# Side-chain choices for a minibinder against an actinomycete C2H2-type domain-containing protein

A surface that mixes aromatic rings, exposed backbone and scattered charges poses a double problem: a binder must cover the nonpolar patches without burying polar groups that have no partner. Here that surface belongs to a C2H2-type domain-containing protein from Actinomycetes, and the binder is a helical miniprotein of 79 residues.

Target sequence: MRRAIARSPRVEGSALERCDLCGAGLMARHRHVLDLQDNSLLCACQACSLLFNREAAGRGHYRLVPEGRTMLPPLSPKELGVPVGLAFFVVQPDGSVVANYPSPMGATQWELDSEVWAALCERQPVLGELEPGVQALLLNTARSADEAWIVPIDDCFRLVAVIRQEWRGLSGGSRVWPAIEEFFAGLRGRRTSQNGIEKEE

Starting binder: MSKEEQLRLFRILYDATKELKERGTTSKEAFKRIIKKNYDVTEEEIDFLLFIYDTAMGSYSTEERLEYLKRYIEKLEKQ

A model of the two together, with the target as the first chain:
């Protein structure tokens, strides 16, 4: 059963988050480790993240979540037979693919037909290289959006958390769609520099 | 969410969307009134149905919504 970290990353200047492995204070930007047994996401300080960078024996349940994001050519959830316009897809360790669609009740899951996924991978070979559990195909065509991405799984957890937080904290969820739009704008990076020299304004 | 809960909610979504089509509207307000009037749903379930309805706006026609919902429901029934 999943155990999700149900909070957004914090801006530097707050020391409220702690490393789940050693208790050290965390920077606003920090790594995560996925526990494959329960799909829970753990916050990791830099020191602890280095311990999981290696493929050593005894690391079978844990995976360091990668950081990279890749934009893809346009792709609609309709092509995968999903009846919703916002979804992410995760390859499981056994090779099956689970479709997730975020909602105010969390993410709803069901197994995608292997033939559907295989056909997509023929058109987009990079999808055959998704790291199981820790990377996802994230698609959004809701409200005329056109977003297709390979993202680390912690981005997906954050998207679900944003939806749930905005729905609970506002009357009728009126700010949820602006928050979703901001999430995807953040993936795009309005500034092209990704070296840490410039910040999104 | 269990398979049974998904089936119930997606059947409601299908039936309510079909009723909107018969009325000639895609109004979210009308959708909300239909689900509250005709179905036994909690506030959390209403939130789910409204959000899912919104995800298809702008990218699915009403006919596409009904077709994909029907396929999805049938797939869940066969599991």
């Amino acid at each position: 059963m999943r155990r999700a970290i149900a909070r957004s990353p914090r801006v530097e200047g707050s020391a409220l988050e702690r490393c789940d492995l050693c208790g050290a204070g965390l920077m606003a930007r920090h790594r995560h480790v996925l526990d494959l047994q329960d799909n829970s996401l753990l916050c990791a300080c830099q020191a602890c993240s280095l311990l999981f960078n290696r493929e050593a024996a005894g690391r079978g349940h844990y995976r360091l979540v990668p950081e990279g994001r890749t934009m893809l050519p346009p792709l609609s959830p309709k092509e995968l037979g999903v009846p919703v316009g916002l979804a992410f897809f995760v390859v499981q360790p056994d090779g099956s693919v689970v479709a997730n669609y975020p909602s105010p009740m969390g993410a709803t899951q069901w197994e995608l037909d292997s033939e559907v996924w295989a056909a997509l991978c023929e058109r987009q070979p990079v999808l055959g290289e998704l790291e199981p559990g820790v990377q996802a195909l994230l698609l959004n065509t809701a409200r005329s959006a056109d977003e297709a991405w390979i993202v680390p799984i912690d981005d997906c957890f954050r998207l679900v958390a944003v939806i749930r937080q905005e729905w609970r904290g506002l009357s009728g969820g009126s700010r949820v769609w602006p928050a979703i739009e901001e999430f995807f704008a953040g993936l795009r990076g309005r500034r092209t520099s990704q070296n840490g020299i410039e910040k999104e304004e | 969410m269990s398979k049974e809960e998904q089936l119930r909610l997606f059947r409601i979504l299908y039936d309510a969307t079909k009723e909107l089509k018969e009325r000639g509207t895609t109004s979210k307000e009308a959708f909300k009134r239909i689900i509250k009037k005709n179905y036994d749903v909690t506030e959390e379930e209403i939130d789910f149905l409204l959000f899912i309805y919104d995800t298809a706006m702008g990218s699915y026609s009403t006919e596409e919504r009904l077709e994909y919902l029907k396929r999805y429901i049938e797939k869940l029934e066969k599991q």

All structures and effects on binding described here are predicted by computation, and none has been measured. Each mutant is built on and compared with the template, meaning the best design so far. Swaps are always in the binder.

## Asp54→Ala

Asp54→Ala, in helix 3, is inferior by the score. Aspartate both rests against target Trp177 and hydrogen-bonds to it, whereas alanine keeps only the packing. The missing polar partner is the likely cost.

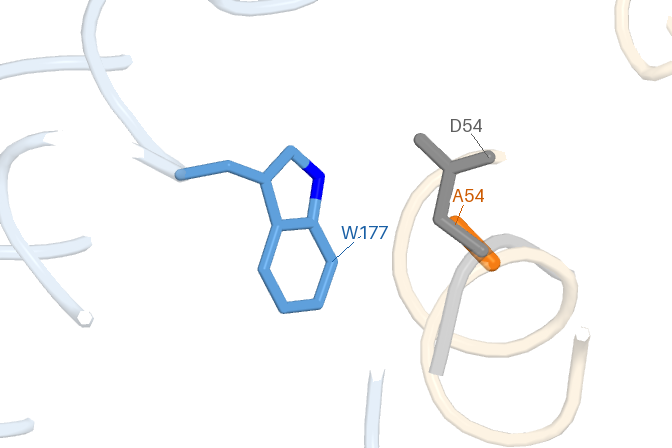
Asp54→Ala beside target Trp177, with the old side chain gray, the new one orange and target residues blue. Only one of the repeated predictions is pictured each time, with dashes for its possible hydrogen bonds; some don't hold up in repeat predictions, and the text doesn't count them.

## Asp47→Val and Glu64→Trp

Together, Asp47→Val and Glu64→Trp are far inferior by the score. In the template, Asp47 on helix 3 touches target Pro104 and hydrogen-bonds to target Trp167, while Glu64 on helix 4 forms a salt bridge with target Lys78. Neither replacement can supply the same polar interaction, and the mutant cannot be placed reliably on the target. Either swap, or both, may be responsible.

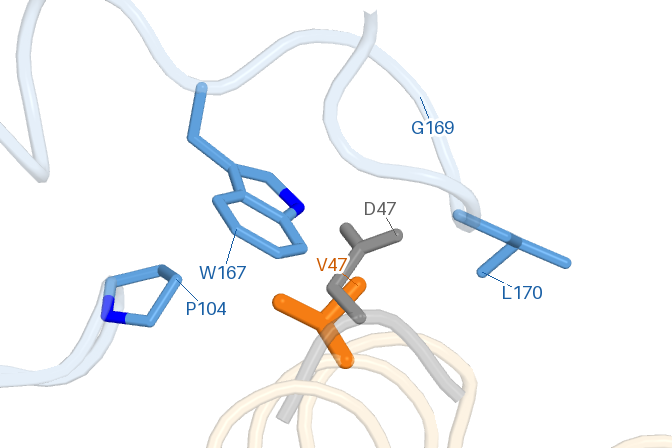
Asp47→Val with target Pro104, Trp167 and Leu170.

## Phe48→Tyr and Phe51→Tyr

Adding hydroxyls to helix 3 through Phe48→Tyr and Phe51→Tyr gives a mutant far inferior by the score. Phe51 occupies a target pocket whose lining includes Leu86, Ile163, Trp167, Trp177 and Ile180. Tyr51 gains a hydrogen bond to the backbone of target Pro102 but loses the leucine and both isoleucines. Tyr48 keeps target Met105 and loses Ser103. The greasy pocket plausibly disfavors a hydroxyl, although the swaps are not tested separately.

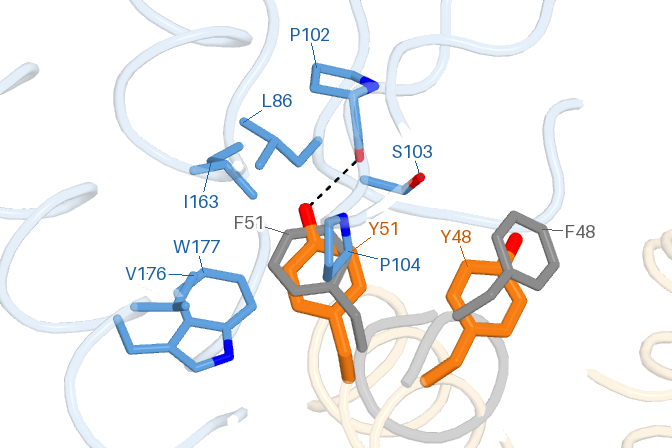
Phe51→Tyr and Phe48→Tyr with target Leu86, Pro102, Ser103, Ile163 and Trp177.

## Lys75→Phe

By the score, Lys75→Phe in helix 4 is far inferior. Lysine lies against target Trp110 and pairs its charge with target Asp113. Phenylalanine cannot form that salt bridge, which may matter in this template, but the modelled complex is too uncertain to show what the ring does.

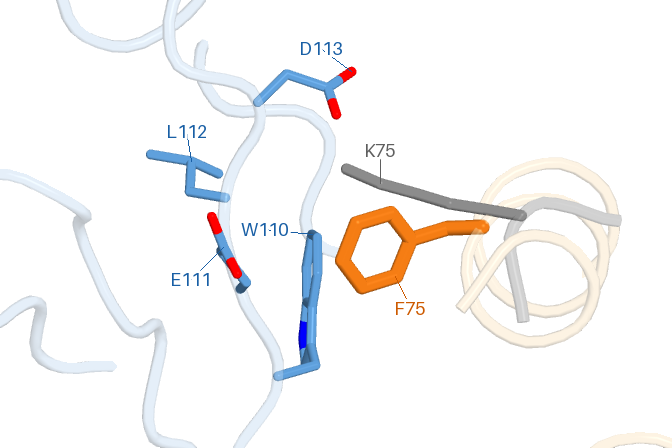
Lys75→Phe laid onto the template's pose, near target Trp110, Leu112 and Asp113.

## Thr55→Asp and Tyr60→Glu

The pair Thr55→Asp and Tyr60→Glu is about level with the template by the score and is not kept. Thr55 in helix 3 hydrogen-bonds to the target backbone at Gly85; Asp55 adds backbone bonds to target Leu86 and Arg143. In the following loop, Glu60 gives up the tyrosine's hold on target Lys78 and Val82 through Val84. Gains and losses may cancel.

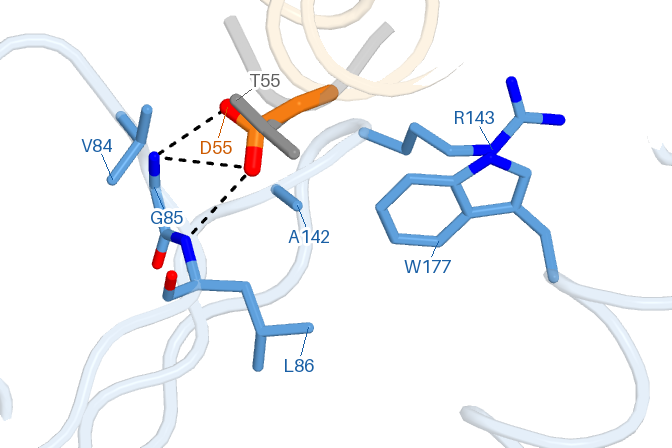
Thr55→Asp among target Gly85, Leu86, Arg143 and Trp177.

## Thr55→Arg

Thr55→Arg proves far inferior by the score. Threonine fits against target Gly85 and Trp177, while the arginine mutant has no dependable bound arrangement. Since the short aspartate is tolerated in the preceding pair, arginine's length or positive charge is a likely obstacle.

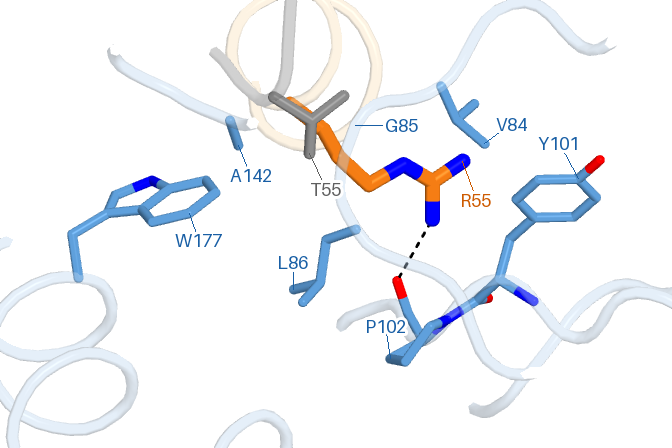
Thr55→Arg with target Val84, Gly85, Leu86 and Trp177.

## Gln6→Phe and Lys75→Phe

Combining Gln6→Phe with Lys75→Phe is superior by the score, and both swaps enter the template. Gln6 in helix 1 touches target Thr108 and bonds to the backbone of Gln109. Phe6 trades that bond for packing against the target's aromatic Tyr101 and Trp110. Phe75 lies against target Leu112 and Asp113, and binder Lys3 now reaches target Trp110.

Because Lys75→Phe alone is far inferior, Phe6 makes the difference when Phe75 is present. Whether Phe75 adds anything is unresolved.

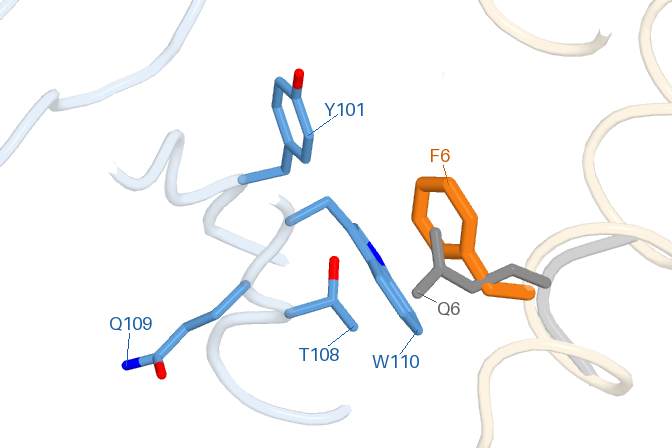
Gln6→Phe with target Tyr101, Thr108, Gln109 and Trp110.

## Arg65→His

Arg65→His, in helix 4, is superior by the score and is carried forward. Arginine makes no lasting contact, whereas histidine sits against target Pro83 and hydrogen-bonds to its backbone. Binder Phe10 and Ile52 also gain contact with target Val84. A compact polar ring appears well matched to this target loop, which offers both a nonpolar surface and an accessible carbonyl.

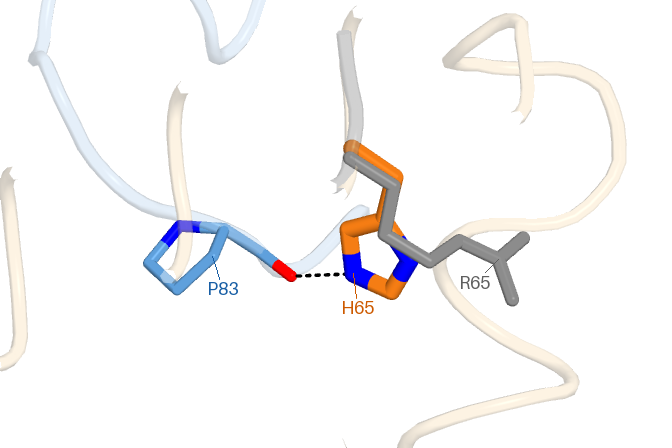
Arg65→His beside target Pro83.

## Tyr72→Phe and Lys78→Arg

With Tyr72→Phe and Lys78→Arg, both in helix 4, the mutant is inferior by the score. Phe72 preserves the packing against target Pro83 and Tyr101 but lacks the hydroxyl that bonds to the latter. Binder residue 78 has no stable contact in either form. The lost hydrogen bond is the simpler explanation, though an effect of the arginine cannot be excluded.

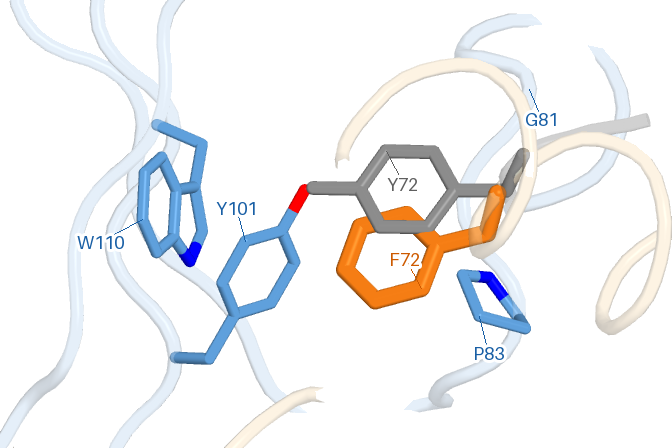
Tyr72→Phe with target Gly81, Pro83, Tyr101 and Trp110.

## Phe6→Met

Phe6→Met leaves the score essentially unchanged, so Phe6 stays. Methionine reaches the same target residues, Tyr101, Thr108 and Trp110. This suggests that the patch needs a nonpolar side chain of suitable size, which need not be aromatic.

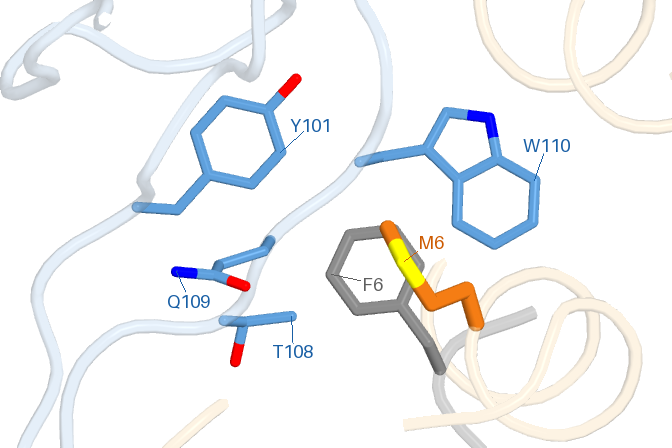
Phe6→Met with target Tyr101, Thr108 and Trp110.

## Tyr72→Gln

By the score, Tyr72→Gln is comparable to the template, which keeps its tyrosine. Glutamine still packs against target Pro83 and Tyr101, and its amide maintains the hydrogen bond to Tyr101. Set beside the mutant containing Phe72, this hints that the polar group matters more than the ring.

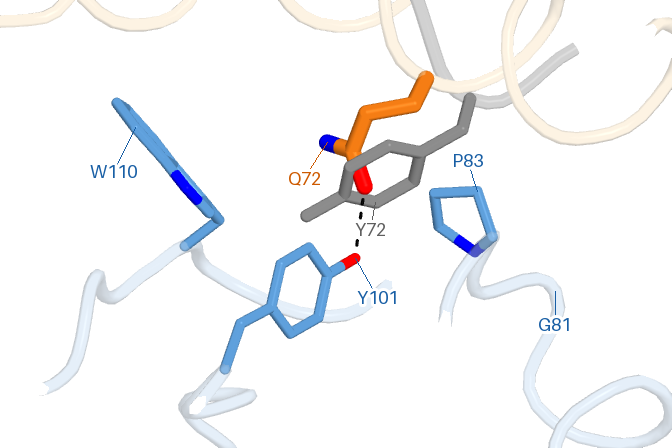
Tyr72→Gln with target Pro83, Tyr101 and Trp110.

## Gln79→Arg

At the binder's C terminus, Gln79→Arg makes no clear difference to the score and is not adopted. Glutamine only grazes target Glu111, while arginine forms a salt bridge with it. Such a pair at a chain end may earn little, since water competes for both charges.

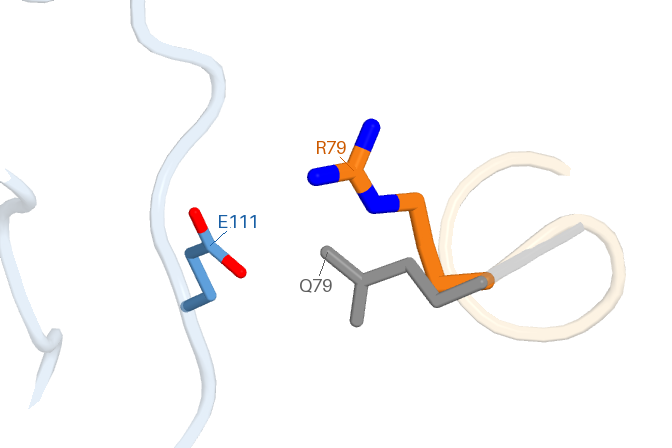
Gln79→Arg beside target Glu111.

## Gln79→Thr

Gln79→Thr is roughly equal by the score, and the template stands. Like glutamine, threonine merely brushes target Glu111. With quite different side chains faring alike, this position seems to contribute little.

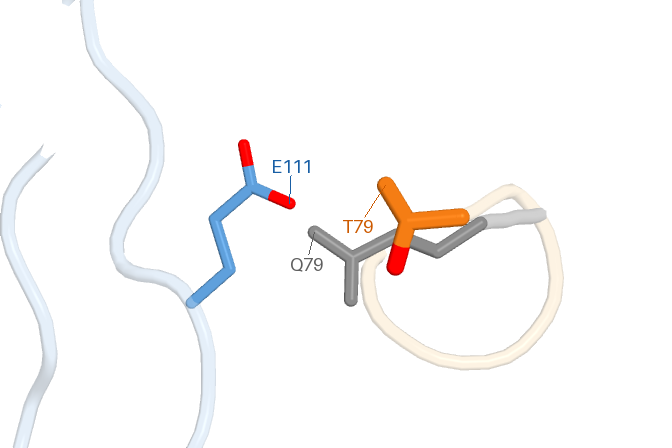
Gln79→Thr beside target Glu111.

## His65→Trp

Enlarging the ring through His65→Trp is far inferior by the score. Tryptophan retains both the packing and the backbone bond at target Pro83, so its own contacts do not explain the drop. Elsewhere, binder Thr55 loses its backbone-to-backbone bond with target Gly85 and its contact with Leu86, and binder Tyr60 leaves target Pro77. The extra bulk may disturb the seating of these neighbors.

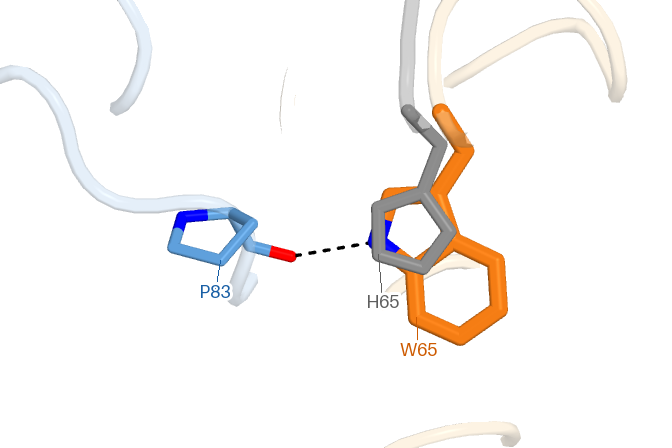
His65→Trp beside target Pro83.

## Phe6→Trp

The Phe6→Trp mutant is far inferior by the score. Tryptophan keeps target Thr108 but loses Tyr101 and Trp110, and binder Thr55 also sheds contacts. The indole may be too large for a site that accepts phenylalanine and methionine.

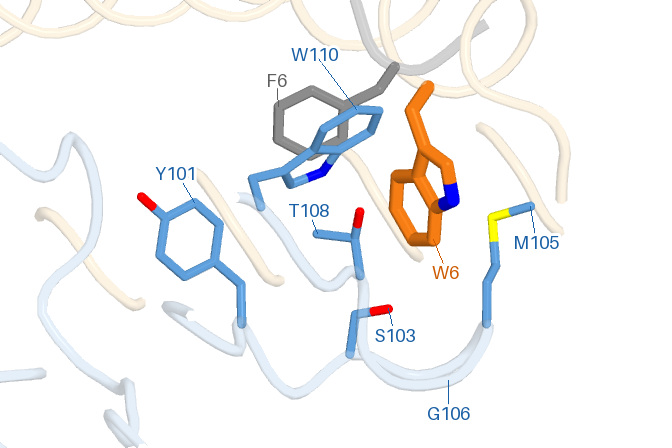
Phe6→Trp with target Tyr101, Met105, Thr108 and Trp110.

## Phe6→Trp and Lys28→Gln

Paired with Lys28→Gln, Phe6→Trp is again far inferior by the score. Position 28, in helix 2, has no persistent target contact before or after. Here Trp6 does reach target Tyr101, Thr108 and Trp110, so losing those partners cannot explain both tryptophan mutants. An awkward fit of the larger ring remains plausible, but the contacts do not establish it.

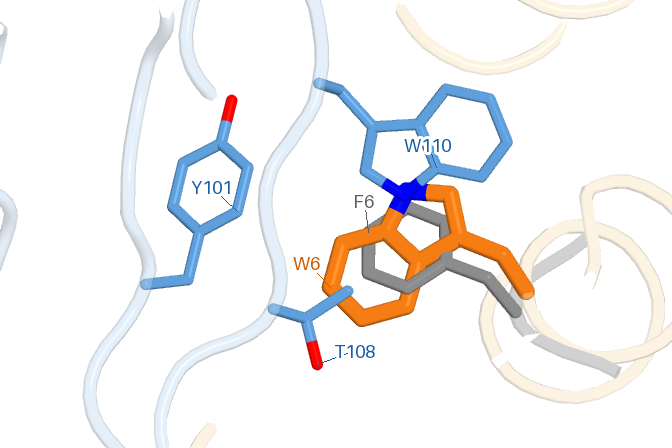
Phe6→Trp with target Tyr101, Thr108 and Trp110.

## Glu44→Lys and Phe75→Lys

Glu44→Lys together with the reversion Phe75→Lys is inferior by the score. Glu44 in helix 3 packs against target Met105, which Lys44 scarcely reaches. Lys75 gives up the phenylalanine's contact with target Leu112 without recovering its original salt bridge to Asp113. Both sites lose packing, so the cost cannot be assigned to one.

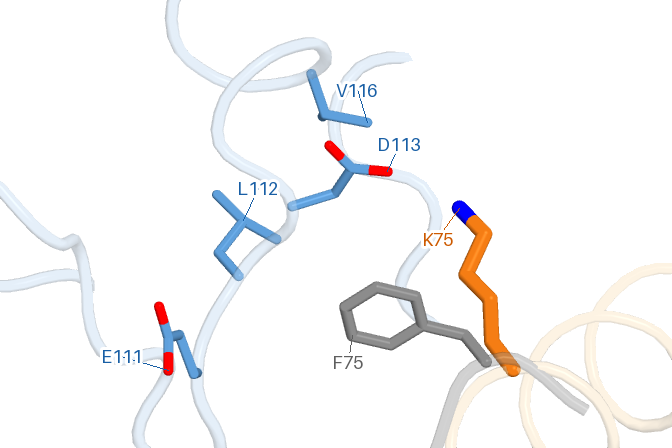
Phe75→Lys with target Glu111, Leu112, Asp113 and Val116.

## The resulting design

The best design carries Gln6→Phe, Arg65→His and Lys75→Phe. It is far superior to the start by the score, and its interface is predicted with confidence.

Final binder: MSKEEFLRLFRILYDATKELKERGTTSKEAFKRIIKKNYDVTEEEIDFLLFIYDTAMGSYSTEEHLEYLKRYIEFLEKQ

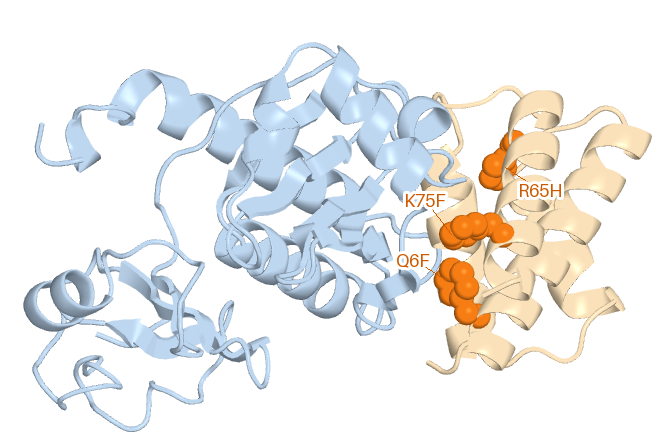
The whole final complex, with the target pale blue, the binder pale orange and side chains that differ from the start as orange spheres.

## What this target wants from a binder

The predictions favor nonpolar anchors bordered by well-placed hydrogen bonds. On binder helix 3, Phe51 fills the pocket lined by target Leu86, Ile163, Trp167, Trp177 and Ile180. Aspartates at binder positions 47 and 54 meet the two tryptophans, a short polar residue at 55 bonds to the backbone of target Gly85, and binder Phe48 covers target Met105.

Around target Pro83, the models favor a compact histidine at binder position 65 and a side chain at 72, tyrosine or glutamine, that can bond to target Tyr101. Binder Tyr60 and Glu64 engage target Lys78, though neither is tested alone. Binder position 6 suits phenylalanine or methionine against target Tyr101 and Trp110, and Phe75 is supported only alongside such a residue.

The predictions argue against tryptophan at 6 or 65, arginine at 55, alanine at 54, tyrosines at both 48 and 51, and hydrophobic replacements for both acids at 47 and 64. An added salt bridge at the binder's C terminus brings no clear predicted benefit.